The target was the SAV-6107-like HEPN domain-containing protein from Streptomyces.

Target sequence: MPEASPTSTDMGRDVDLALALAQGRPTGPAADEVRKRLRSHIWLLVDPAEEYAKDLADSRARDIATATVDHARGLLRDQGGDPAAMLRLLGKAVYHLMRYASQVQRHGQQQ

Starting minibinder sequence: MSDEAMEELALEHAREAVEEAAERIANGEKISREDVRAVRRLVQEIIESAEESNTPLSDSERRAIRRFLRALR

This is the structural model for those sequences.
Amino acid sequence: MPEASPTSTDMGRDVDLALALAQGRPTGPAADEVRKRLRSHIWLLVDPAEEYAKDLADSRARDIATATVDHARGLLRDQGGDPAAMLRLLGKAVYHLMRYASQVQRHGQQQ
Amino acid sequence: MSDEAMEELALEHAREAVEEAAERIANGEKISREDVRAVRRLVQEIIESAEESNTPLSDSERRAIRRFLRALR
């Protein structure tokens, strides 16, 4: 079967794997691949997540969500030195962006 | 989905990001000026959210913010 874009299940597995690797084996080829995949997931998720965040009616929710999306986008550019911390940041960012983006699917279909 | 639920999710994200940034700086990692600014914005949003809702910061929020701000000095 040809490779397609990752599903939410694929991304969720990578989030779980990142957190596990951060605890036990944060360096090496497996961890390197997971960081790479998580950055790819963030790249796919940031625009739909931002779209939802900007459309929130409550100003407090909108400001925080927008700021967290901007932070996640920044992870794509910065390759921080602590490999365990980076696995946690990337994994948590994908986890949250997936949930923001899933709101767009339900909400944005009407637009 | 409710704005309240999204705010809670975003606050969780922000707290985790602030905590990790504080730890990285405390461990001597150089973090770009852009990343520091992004994390400072998250700190501001956490504080403003607590003030707007008239809710005191949790112990974990307070610790993460103090650790981050101290690490910048």

All structures were generated by modelling, and the effects on binding were predicted from them rather than measured.

The first step, E16L in the binder's first helix, gave a variant predicted to associate with the target more readily than the starting design. Glutamate had touched target K92 and hydrogen-bonded to target H96. Leucine lay against target R88, L89 and K92, while binder H13 took over the bond to H96. A nonpolar side chain probably suited L89 and the long aliphatic stems of its basic neighbours. E16L was carried forward.

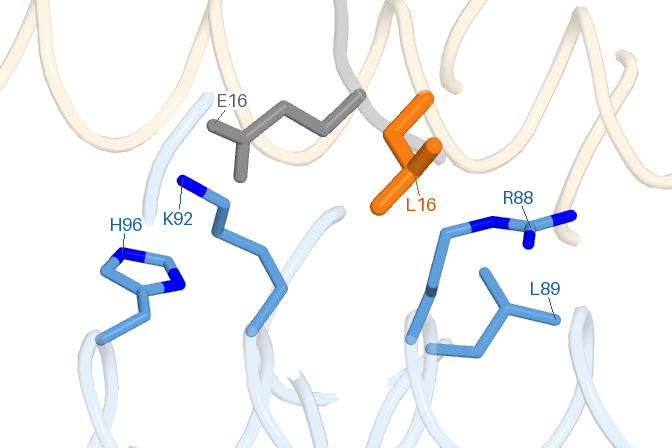
Binder mutation E16L, with the old side chain in gray, the new one in orange and target R88, L89, K92 and H96 in blue. Only one of the repeated predictions is pictured each time, with dashes for its possible hydrogen bonds; only those that persist from model to model count as bonds in the text.

H13L, a turn earlier in that helix, was expected to leave the binder far less able to bind. Leucine preserved the contacts with target T68, K92, A93 and H96, but could not reproduce histidine's hydrogen bonds to target H71 and H96. The site apparently needed polar bonding as well as bulk, and histidine was retained.

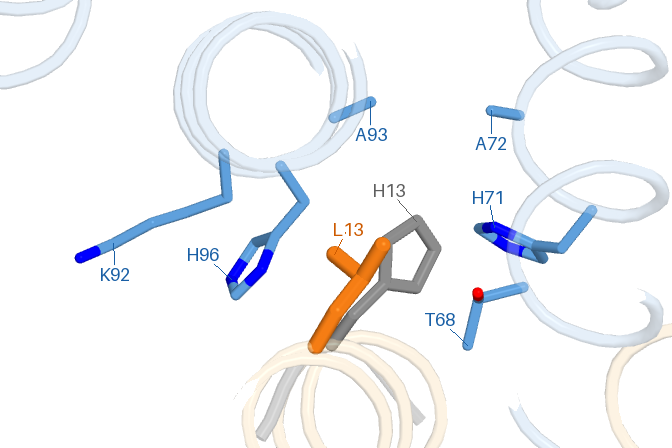
Binder mutation H13L among target T68, H71, K92, A93 and H96.

R41V, in the binder's second helix, appeared to hurt predicted binding. Arginine had hydrogen-bonded to target T66 and rested on target A67, whereas valine only grazed A67. The shorter, nonpolar side chain probably lacked both the reach and the chemistry to engage this surface, and it was not kept.

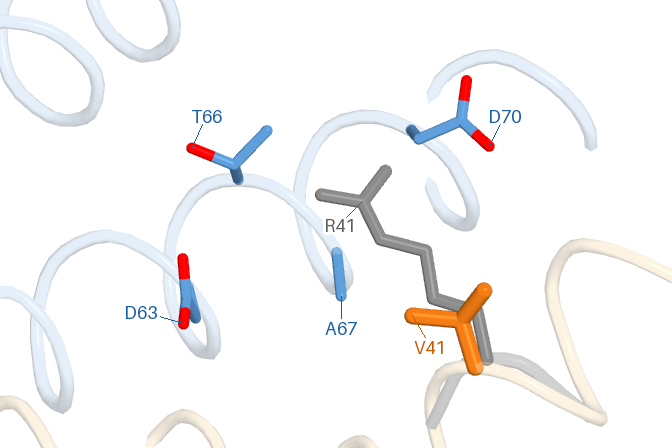
Binder mutation R41V beside target D63, T66, A67 and D70.

The next step combined E7N in the first helix with E34K in the second, and the variant was predicted to associate far less readily than the best design so far. Binder E7 had formed a salt bridge with target R60, despite lying near the acidic target D58; asparagine lost that bridge and touched target A61 and I64. Lysine at position 34 replaced a salt bridge to target R77 with a pairing of like charges. Either loss could have contributed, and both mutations were dropped.

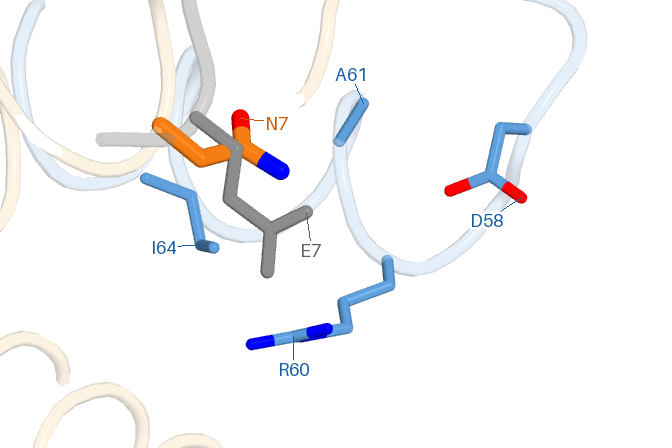
Binder mutation E7N near target D58, R60, A61 and I64.

A17D, in the first helix, was predicted to make the binder much less capable of binding. Alanine had sat against target H71, but the variant could not be placed reliably on the target, so its contacts were unknown. A larger, charged group may have been hard to accommodate in this close contact. Alanine stayed.

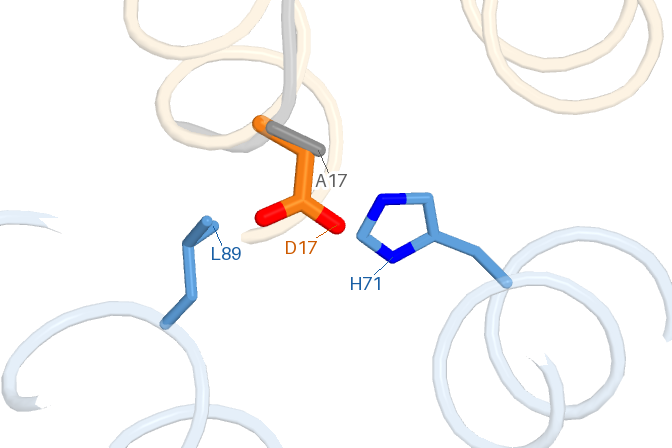
Binder mutation A17D, overlaid on the earlier design's pose, with target H71 and L89.

L9E, also in the first helix, seemed to harm modelled binding severely. Leucine had spanned target Y95, H96 and R99. Glutamate engaged only Y95, although it added a hydrogen bond there, and formed no salt bridge with R99. The polar bond apparently could not replace the broader nonpolar contact, and the mutation was discarded.

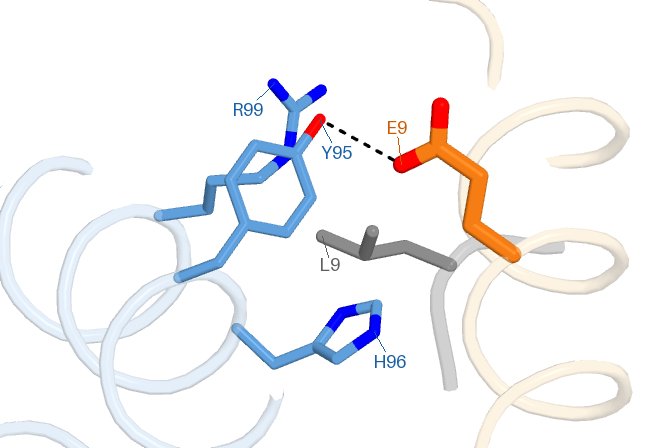
Binder mutation L9E facing target Y95, H96 and R99.

With L42F in its second helix, the binder was computed to associate far less readily than the best design so far. Leucine had fitted against target A67, T68 and H71, while the variant yielded no dependable arrangement of the complex. The rigid aromatic ring may have been too large for this spot on the target helix. Leucine was kept.

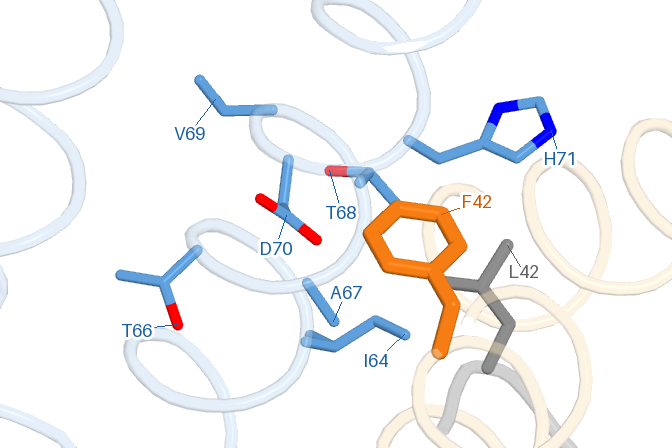
Binder mutation L42F, overlaid on the earlier design's pose, with target A67, T68, H71 and their neighbours.

D35M, in the second helix, was expected to leave the binder better able to bind. Aspartate had placed its negative charge close to target D78. Methionine removed that pairing and settled against target H71, G74 and L75. Relief of repulsion and new nonpolar contact plausibly both helped, and D35M joined E16L in the best design so far.

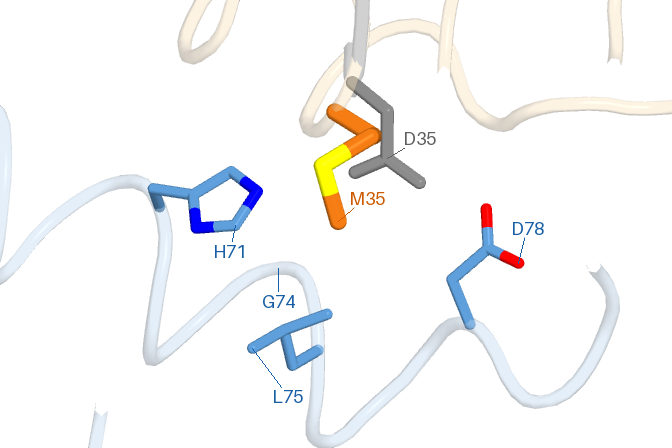
Binder mutation D35M with target H71, G74, L75 and D78.

Together, A17L and E20F in the first helix appeared to weaken predicted binding greatly. Binder A17 had touched target H71, and binder E20 had lain against target A85 and L89 while hydrogen-bonding to the backbone of target D82. No trustworthy model of the new complex emerged. Crowding or the loss of that bond might have been responsible, but neither mutation could be blamed individually, and neither was adopted.

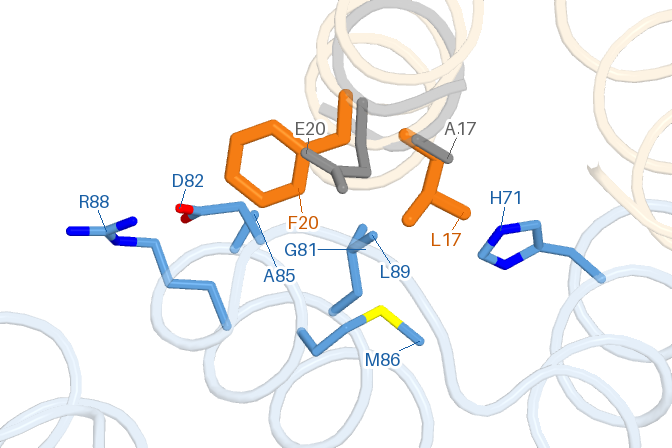
Binder mutations A17L and E20F, overlaid on the earlier design's pose, with target H71, D82, A85 and L89.

Pairing D3S with M6I, near the start of the first helix, produced a variant predicted to associate more readily than the best design so far. Binder D3 had made no consistent contact, whereas serine touched target D58. Binder M6 had by then touched only target Y100; isoleucine met target Y52, L56 and Y100, and its backbone hydrogen-bonded to Y100. Removing an acid near D58 and seating a branched side chain in this hydrophobic cluster were both plausible benefits, though the step did not separate them. Both mutations were carried forward.

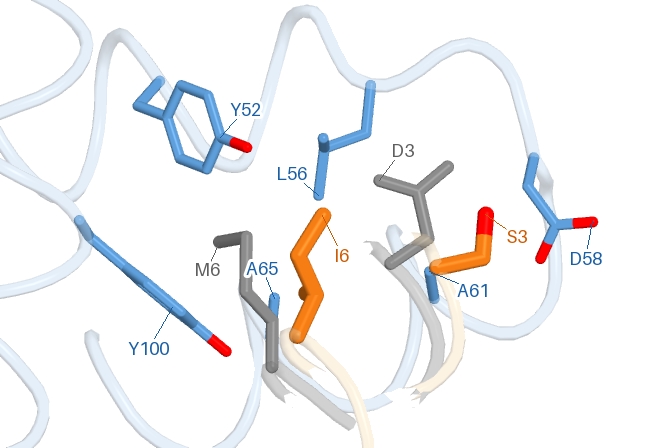
Binder mutations D3S and M6I, with the old binder overlaid on the new pose, near target Y52, L56, D58 and Y100.

L9M was predicted to leave the binder less able to bind. Methionine still reached target H96 and R99, with a backbone hydrogen bond to H96, but lost leucine's contact with target Y95. The bond between binder I6 and target Y100 also disappeared. This suggested that leucine's branched shape mattered as well as its hydrophobicity, and it was retained.

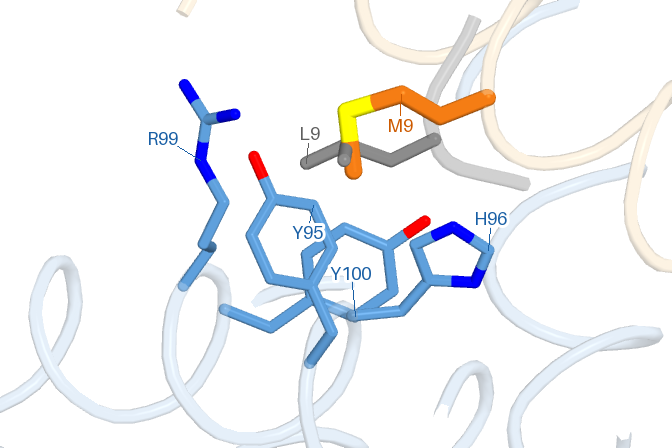
Binder mutation L9M alongside target Y95, H96, R99 and Y100.

A10N, at the adjacent position, seemed to hurt computed binding badly. Alanine had nestled against target I64 and T68. Asparagine kept the I64 contact and hydrogen-bonded to target T68 and Y100, but binder I6 lost both its packing and its bond with Y100. The larger residue probably gained its bonds at that neighbour's expense, and it was rejected.

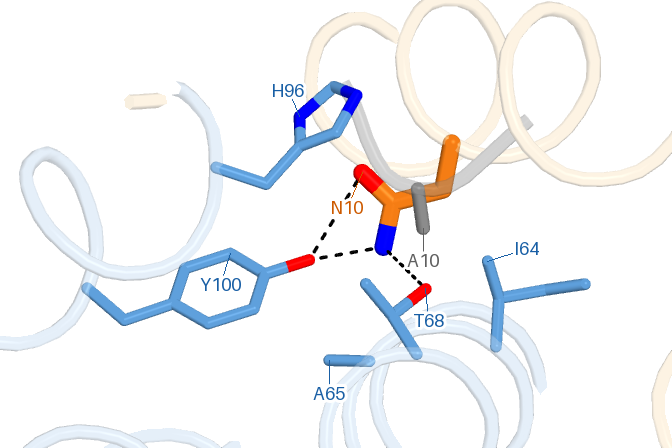
Binder mutation A10N among target I64, A65, T68, H96 and Y100.

The E12S variant, altered in the first helix, was predicted to associate about as readily as the best design so far. Serine exchanged glutamate's salt bridge to target K92 for a hydrogen bond and remained in contact with it. A neutral polar partner appeared sufficient here, but without a clear gain, glutamate stayed.

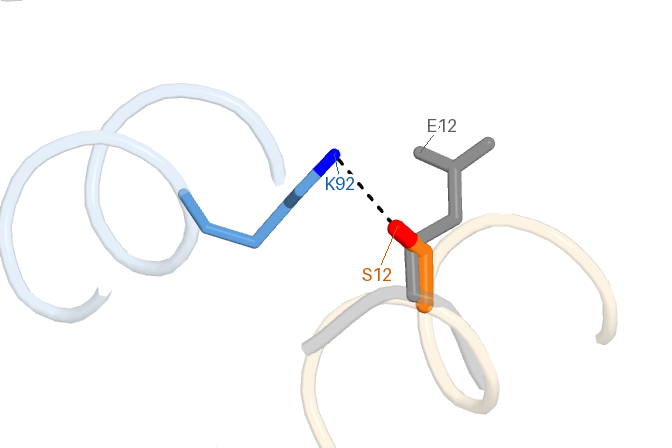
Binder mutation E12S next to target K92.

A14L in the first helix and E29I in the loop after it were jointly expected to reduce the binder's ability to bind. Alanine had only brushed target T68, and leucine found no lasting partner. Isoleucine touched target G81 but gave up glutamate's hydrogen bond to its backbone. Farther away, binder I6 lost its contact with target Y52 and its bond to target Y100. The cost could not be assigned to either mutation alone, and both were set aside.

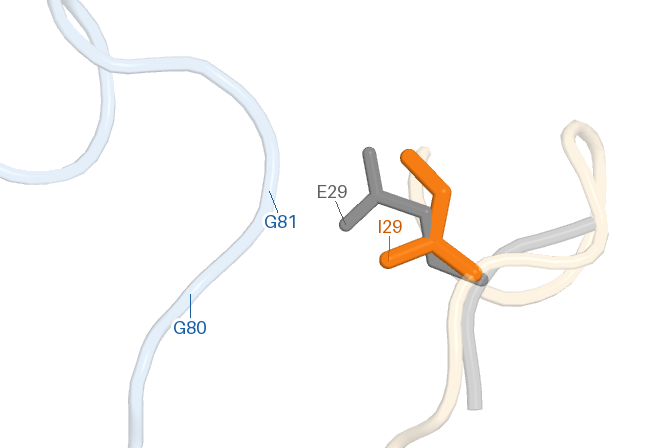
Binder mutation E29I beside target G80 and G81.

L9Q appeared to lower predicted binding sharply. Glutamine made only glancing contact with target Y95, H96 and R99, all of which leucine had engaged. As glutamate had also fared very poorly and methionine less so, this position seemed to need a nonpolar side chain of suitable shape. Leucine again remained.

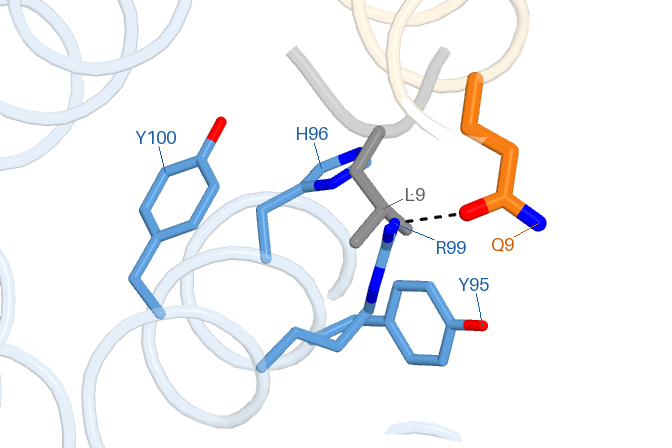
Binder mutation L9Q opposite target Y95, H96, R99 and Y100.

A38G, in the second helix, gave a variant computed to associate less readily than the best design so far. Alanine's methyl group had rested on target H71, and glycine kept no stable contact. That loss, perhaps with glycine's weaker tendency to form helices, offered a likely explanation. The mutation was not kept.

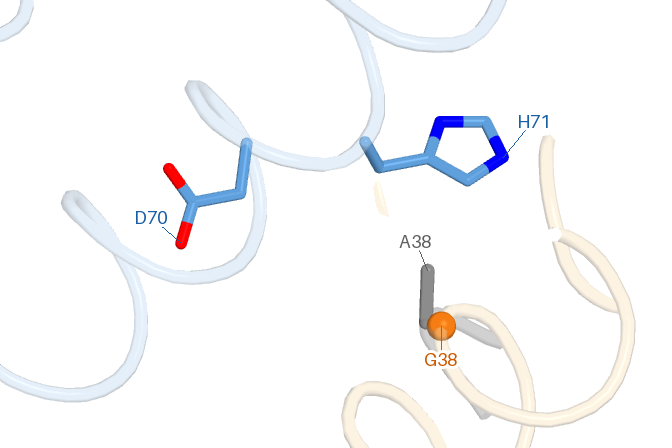
Binder mutation A38G near target D70 and H71.

The best design overall carried D3S, M6I, E16L and D35M. It was predicted to bind far better than the starting design, and its interface was modelled with confidence.

Final minibinder sequence: MSSEAIEELALEHARLAVEEAAERIANGEKISREMVRAVRRLVQEIIESAEESNTPLSDSERRAIRRFLRALR

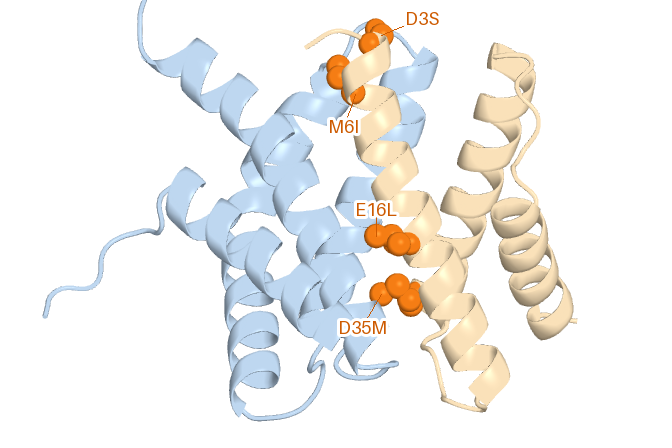
The whole final complex, with the target in pale blue, the binder in pale orange and the side chains changed by D3S, M6I, E16L and D35M as orange spheres.

For this target, the predictions favored well-fitted nonpolar side chains on both binder helices: L9 against target Y95, H96 and R99; L16 against target L89 and K92; M35 against target G74 and L75; and L42 against target A67, T68 and H71. Binder I6, facing target Y52, L56 and Y100, was favored in combination with S3. Alanine was preferred at binder position 10, against target I64 and T68, and at positions 17 and 38, beside target H71. Among polar contacts, the predictions supported binder H13 bonding to target H71 and H96, and binder R41 reaching target T66, while position 12 accepted glutamate or serine. Support for the binder's glutamates at 7, 20, 29 and 34 came only from paired mutations.

The predictions argued against an acid near target D78, polar residues at binder position 9, asparagine at 10, aspartate at 17, phenylalanine at 42 and glycine at 38. They also disfavored trading the hydrogen bonds of binder H13 or R41 for purely nonpolar contact, or adding hydrogen bonds where they displaced existing packing.